# Mutating a minibinder against a PadR-family regulator

The surface this binder covers combines helices bearing aromatic and aliphatic side chains with neighboring strands that carry positive charges. It belongs to the target, a transcription regulator PadR N-terminal domain-containing protein.

Target sequence: MDTTQMLKGLLEGCILKIIQKKTVYGYEMITLLSTYGLNMVSEGSIYPILLKLQKQQLILGEMRPSSEGPKRKYYTLTPSGEAYLQQFEKQWTVISTGVNNIIEKENEG

Starting minibinder, 74 residues: MKTKSELAEDLIMRLELFGEPGDRTASDVRRVERRGEPDADEKIVRLVRRFMKANPERAKFMREGLEEYLAAEQ

Structure prediction before any mutation:
Amino acid sequence: MDTTQMLKGLLEGCILKIIQKKTVYGYEMITLLSTYGLNMVSEGSIYPILLKLQKQQLILGEMRPSSEGPKRKYYTLTPSGEAYLQQFEKQWTVISTGVNNIIEKENEG
Amino acid sequence: MKTKSELAEDLIMRLELFGEPGDRTASDVRRVERRGEPDADEKIVRLVRRFMKANPERAKFMREGLEEYLAAEQ
Repeated sequence: MDTTQMLKGLLEGCILKIIQKKTVYGYEMITLLSTYGLNMVSEGSIYPILLKLQKQQLILGEMRPSSEGPKRKYYTLTPSGEAYLQQFEKQWTVISTGVNNIIEKENEG
Repeated sequence: MKTKSELAEDLIMRLELFGEPGDRTASDVRRVERRGEPDADEKIVRLVRRFMKANPERAKFMREGLEEYLAAEQ
């Protein structure tokens, strides 16, 4: 089974949730996804999503200036990003409940 | 159709996904683009290729962006 293909529709929501929890820069995103058990996600999967979310104004990238180190672009949610994430969480609750019921139906009953 | 400037920003975003080794190169690319000197394209390509040589496990992802950059323009 191709876990990456199954995850395609969910990565946007996962990324938005990570950004909601903590202002992060791009490398932290990959590290945090791996910490939550999504270590199959590559830069090639995340890059187009970050581009899309910025273009849709769901996240905002802000450079953090430094006189002694490289600047980094950190991501925060916009109000539209917060609203989008709320809808994702509602939709995921419905979907995950339904899928789990189908998978577990015989075992419970 | 993306401009060279938009594609340079795409390269920067790709580099930033790698943390500190990519962040340094991304900062250098931003500086080169802000200066806008006649040899900026050559400098950007050289910076990205140097990163790819030093970070071979990351080269495929960067090559995809670099090929787009080289194909643009014009």

Every structure here is predicted, and every binding verdict is computed from those models rather than measured. Mutations are always in the binder, and target residues are marked as such.

## D10N and E67D

Q: The starting design has no reliable placement on the target. What comes of D10N in helix 1 and E67D in helix 4?

A: Predicted affinity is far higher, and this candidate becomes the current lead. N10 grazes target Y47 and L51, while D67 makes no lasting contact. Removing a charge beside those largely nonpolar residues may help, though neither mutation is tested alone.

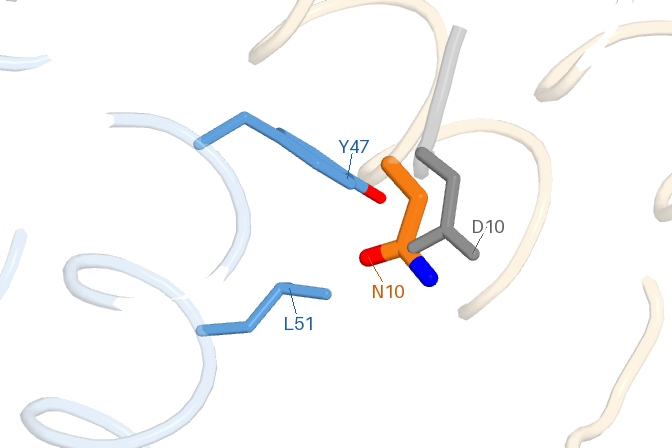
D10N near target Y47 and L51, with the old side chain gray, the new one orange and target residues blue. Dashes in these pictures mark polar contacts in a single prediction; only those that persist from model to model count as bonds in the text.

## L17K and R30A

Q: L17 nestles against target G26, I30, E43 and Y47, and R30 rests on target M63. What do L17K and R30A do?

A: Computed binding drops sharply, leaving no dependable pose. Burying lysine's charge in a mostly hydrophobic patch is probably costly, and alanine may fall short of target M63.

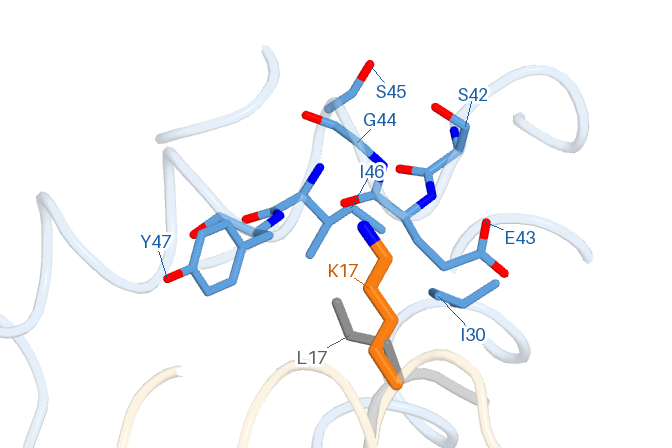
L17K overlaid on the earlier pose, with target I30, E43, I46 and Y47.

## E16Q, G19A and F61V

Q: E16 touches target Y25 and R72 and hydrogen-bonds to the target backbone at Y27 and K73. G19 brushes target Y25 and Y27, and F61 covers target E43, G44 and Y47. How do E16Q, G19A and F61V fare?

A: This is expected to be a much weaker binder, and its placement is uncertain. Losing glutamate's charge or phenylalanine's broad ring could be responsible.

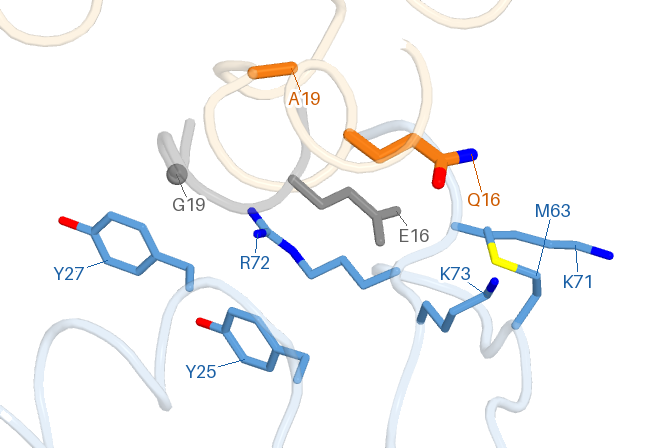
E16Q and G19A beside target Y25, Y27, R72 and K73.

## F18L, V32A and R58K

Q: Loop residue F18 leans on target E43, while V32 and R58 lack steady partners. What follows from F18L, V32A and R58K?

A: Computed binding goes up, and all three mutations are kept. L18 still meets target E43, which now forms a salt bridge with binder K58. L17 gains target I46, while M13 loses target Q54. The new charge pair is a plausible cause, perhaps given room by the smaller leucine.

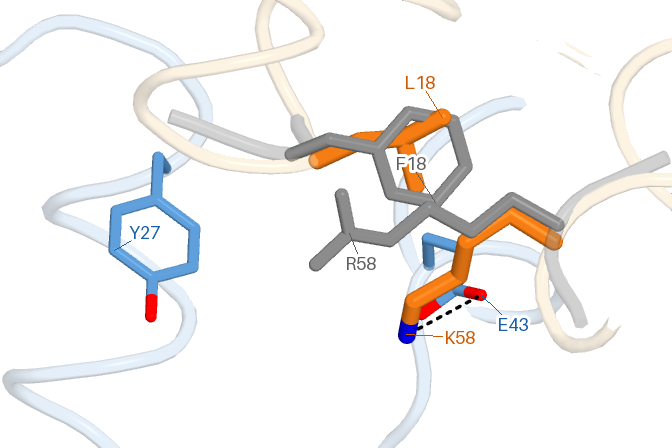
F18L and R58K with target Y27 and E43.

## G19P and S27D

Q: G19 skims target Y27, and S27 in helix 2 sits against target P70. What about G19P with S27D?

A: Predicted affinity is much lower. P19 presses on target Y27 and D27 stays on target P70, but D23 loses its hydrogen bond to target Y25 and its packing with target Y25 and R72. That disturbance may explain the drop.

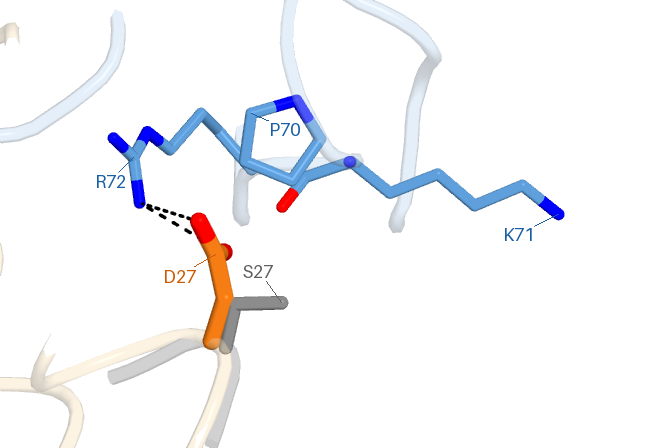
S27D beside target P70, K71 and R72.

## N10D, L18F and K60A

Q: N10 lightly touches target Y47 and L51, L18 meets target E43, and K60 has no regular contact. Where do N10D, L18F and K60A take the design?

A: Computed binding goes down. D10 and F18 keep similar contacts, but K58's salt bridge to target E43 disappears, suggesting that the bulkier ring interferes with it. The restored charge at position 10 could also contribute.

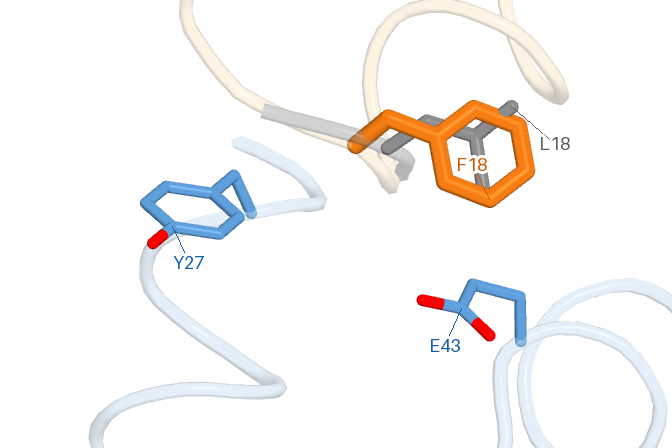
L18F near target Y27 and E43.

## R14Y, L17F and D23N

Q: R14 lies on target Y47, L17 fills the hydrophobic patch, and D23 hydrogen-bonds to target Y25 and salt-bridges target R72. What happens with R14Y, L17F and D23N?

A: A far weaker binder is expected, with no convincing pose. The aromatic rings may crowd target Y47, and neutral asparagine cannot form a salt bridge.

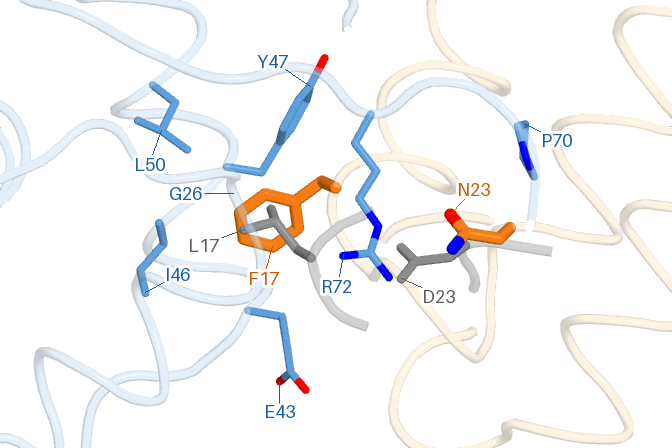
L17F and D23N with target I46, Y47, L50 and R72.

## M13Y, L18V and D23Q

Q: M13 spans target Y47, L50 and L51, L18 contacts target E43, and D23 engages target Y25 and R72. How do M13Y, L18V and D23Q compare?

A: Predicted affinity falls steeply, and the docking becomes unreliable. Rigid tyrosine may fit poorly where flexible methionine lies, and position 23 again loses its charge.

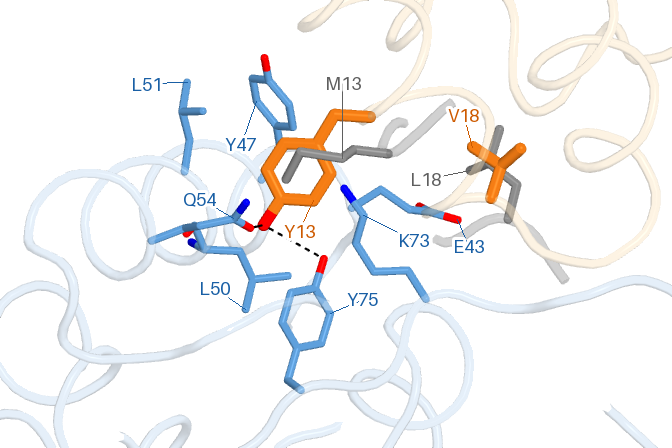
M13Y and L18V with target E43, Y47, L50 and L51.

## R14L, R30L and K58R

Q: R14 rests on target Y47, R30 on target M63, and K58 pairs with target E43. What is the effect of R14L, R30L and K58R?

A: Computed binding is far lower, without a trustworthy pose. An earlier lead docks with R58, so suspicion falls more on the leucines, which lack arginine's reach and charge.

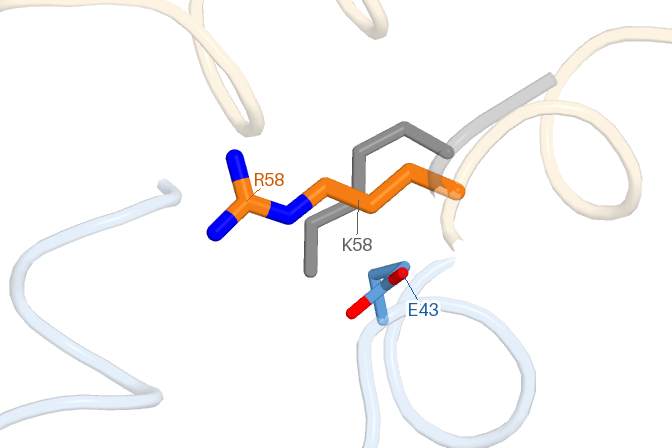
K58R superimposed on the earlier pose, beside target E43.

## E20L, D23L and S27A

Q: E20 grazes target R72, D23 holds target Y25 and R72, and S27 touches target P70. What do the nonpolar replacements E20L, D23L and S27A bring?

A: They bring much lower predicted affinity and no settled placement. Stripping acidic groups from around target R72 probably leaves its charge without a partner.

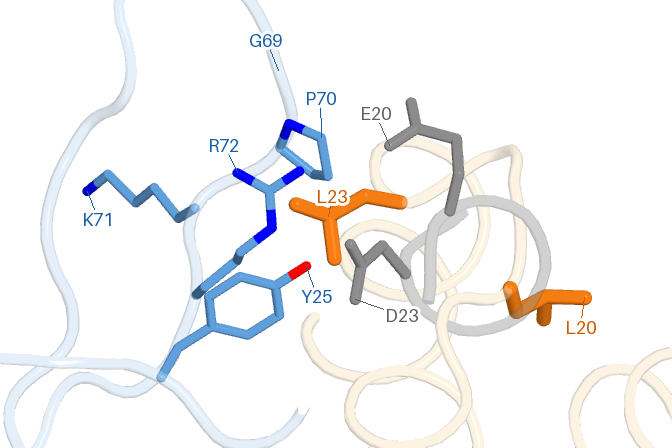
D23L and E20L laid over the earlier pose, near target Y25, P70 and R72.

## N10E, E16R and L18F

Q: N10 brushes target Y47 and L51, E16 bonds to the target backbone beside target R72, and L18 meets target E43. How does a candidate with N10E, E16R and L18F do?

A: It is expected to bind far more weakly and cannot be placed with confidence. Charge reversal at position 16, next to target R72 and K73, is a likely contributor.

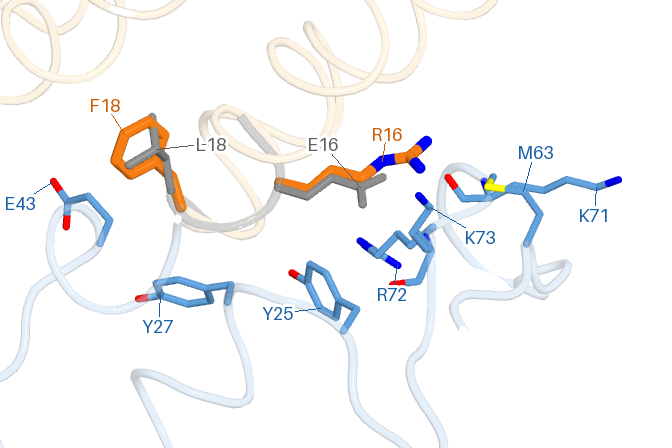
E16R and L18F on the earlier pose, with target E43, R72 and K73.

## N10Q and L18H

Q: N10 only just reaches target Y47 and L51, and L18 lies against target E43. What changes with N10Q and L18H?

A: Predicted affinity is lower. Q10 hydrogen-bonds to target Y47 and contacts target L51, and H18 stays on target E43, but L17 loses target I46. Poorer hydrophobic packing may outweigh the added bond.

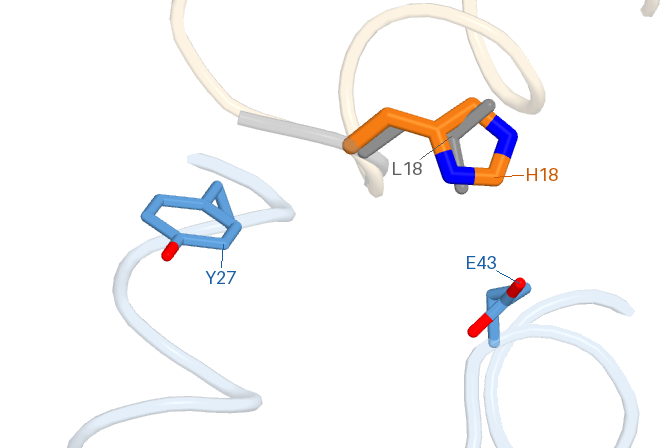
L18H beside target Y27 and E43.

## N10Q and E20P

Q: N10 sits at the edge of target Y47 and L51, and E20 skims target R72. What if N10Q comes with E20P?

A: Computed binding is essentially unchanged, so the current lead stays. Q10 again bonds to target Y47 and touches target L51, and P20 meets target Y27, without evident benefit. The comparison points to histidine as the previous candidate's liability.

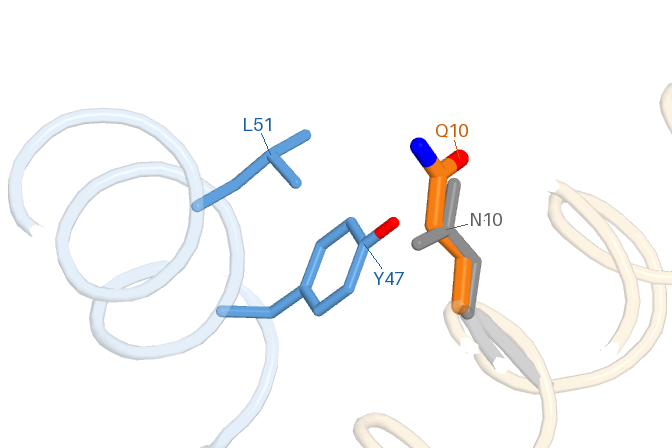
N10Q with target Y47 and L51.

## G19P, E20P and R34E

Q: G19 and E20 make glancing contact with target Y27 and R72 respectively, and R34 has no steady partner. What results from G19P, E20P and R34E?

A: This candidate is expected to be a stronger binder and becomes the current lead. Both prolines rest on target Y27. L17 trades target E43 for target L50, and D23 leaves target Y25 but keeps target R72.

Adjacent prolines may stiffen the loop against the aromatic ring. Neither brings a gain in its earlier combination, so they may work together, although R34E could also matter.

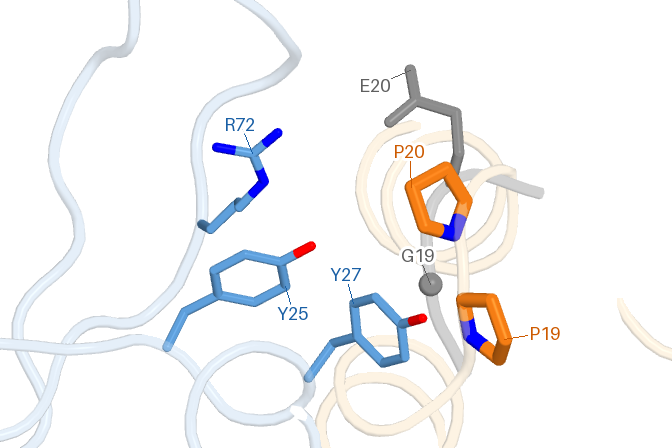
E20P and G19P near target Y25, Y27 and R72.

## E9M, E16Q and F61Y

Q: E9 salt-bridges target K73, E16 bonds to the target backbone at Y27 and K73, and F61 covers target E43, G44 and Y47. How do E9M, E16Q and F61Y turn out?

A: Computed binding plunges, and no reliable pose emerges. Neutralizing the glutamates near target K73 probably hurts, and tyrosine's extra hydroxyl may fit badly.

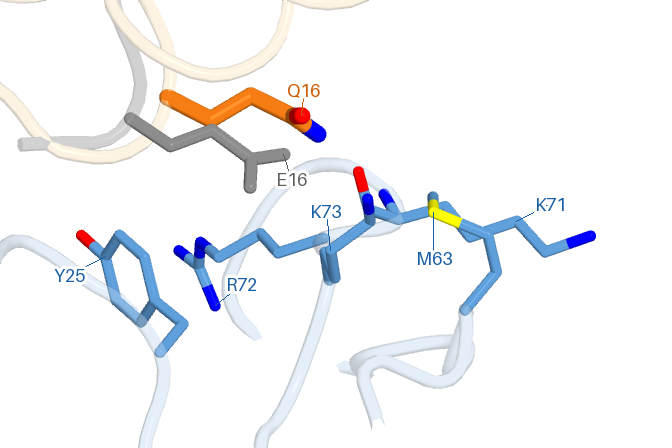
E16Q mapped onto the earlier pose, with target Y25, R72 and K73.

## S27D, E64K and E73P

Q: S27 touches target P70, while E64 and E73 in helix 4 make no lasting contact. What do S27D, E64K and E73P change?

A: Predicted affinity holds about level, and none is kept. D27 adds a salt bridge to target R72, P21 reaches target Y27 and E68, and L17 regains target E43. Losses may offset this: L17 leaves target L50, P20 leaves target Y27, and D23 leaves target P70.

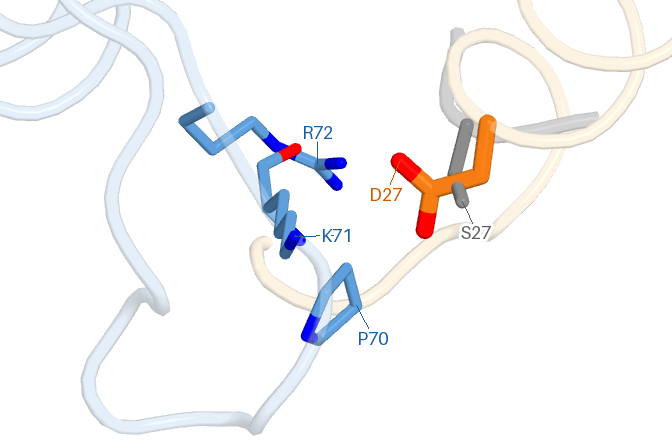
S27D with target P70, K71 and R72.

## M1R, S27D and E57K

Q: M1 and E57 lack stable contacts, and S27 rests on target P70. What happens with M1R, S27D and E57K?

A: Computed binding hardly moves, and the current lead stands. D27 remains on target P70, and the other two stay unengaged. Aspartate thus seems tolerated here, so the earlier drop with G19P and S27D probably depends on context.

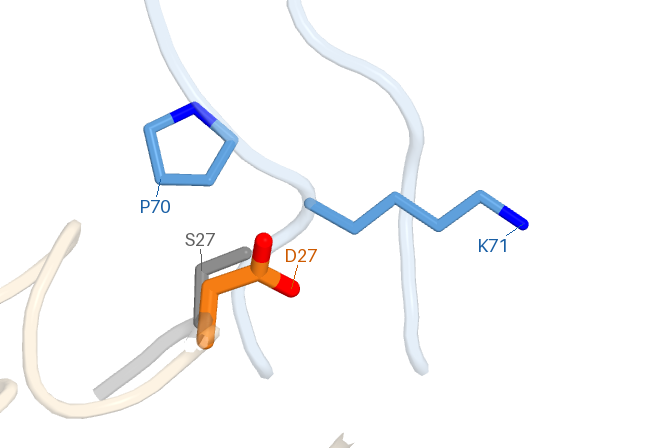
S27D next to target P70 and K71.

## L17H, R24M and R30W

Q: L17 sits among target G26, I30, I46, Y47 and L50, R24 grazes target P70, and R30 lies on target M63. How do L17H, R24M and R30W fare?

A: Predicted affinity is far lower, with the placement in doubt. Polar histidine likely suits the hydrophobic patch poorly, and tryptophan may be too bulky beside target M63.

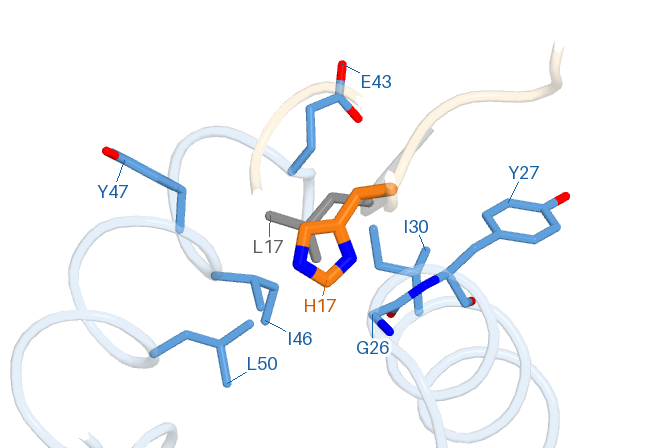
L17H set on the earlier pose, among target I30, I46, Y47 and L50.

## E16R, D23E and F61K

Q: E16 and D23 both contact target R72, D23 through a salt bridge, and F61 lies across target E43, G44 and Y47. What comes of E16R, D23E and F61K?

A: A much weaker binder is expected, lacking a credible pose. Arginine may repel target R72, the longer glutamate may misalign the bridge, and lysine gives up aromatic packing. Their shares cannot be separated.

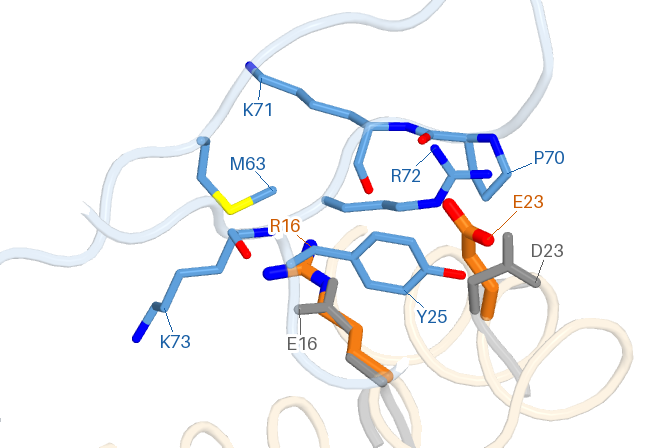
E16R and D23E overlaid on the earlier pose, with target P70, R72 and K73.

## The resulting design

The best design overall is the candidate that adds G19P, E20P and R34E to the earlier D10N, E67D, F18L, V32A and R58K. Its predicted affinity is far higher than the start's, and its interface is modelled with confidence.

Final sequence: MKTKSELAENLIMRLELLPPPGDRTASDVRRAEERGEPDADEKIVRLVRRFMKANPEKAKFMREGLDEYLAAEQ

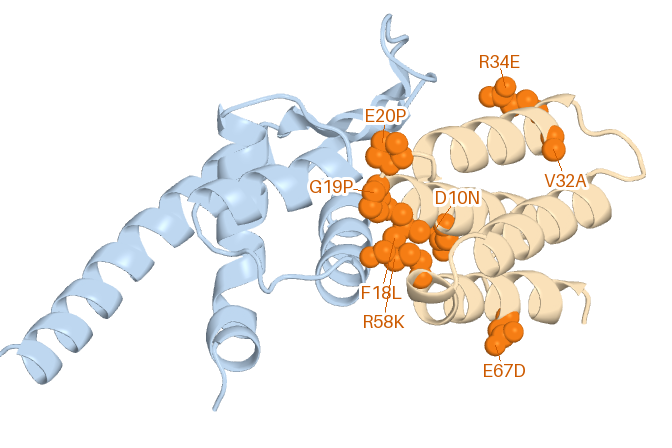
The whole complex, with the target pale blue, the binder pale orange and side chains that differ from the start as orange spheres.

## What this target wants from a binder

The predictions favor a hydrophobic center around target Y47: flexible M13, aliphatic L17 and aromatic F61, flanked by the long side chain of R14. In the loop, they favor L18 against target E43 and prolines at 19 and 20 against target Y27.

Around that center, the models prefer complementary charges. E9 pairs with target K73, D23 with target R72 and K58 with target E43, while acidic E16 bonds to the target backbone. Long R30 reaches target M63, and serine or aspartate at 27 fits beside target P70.

Because the mutations come in groups, individual blame is an inference. Still, the predictions argue against polar or bulky residues at 17, rings at 13 or 18, losing the acids at 16 and 23, and replacing R14, R30 or F61.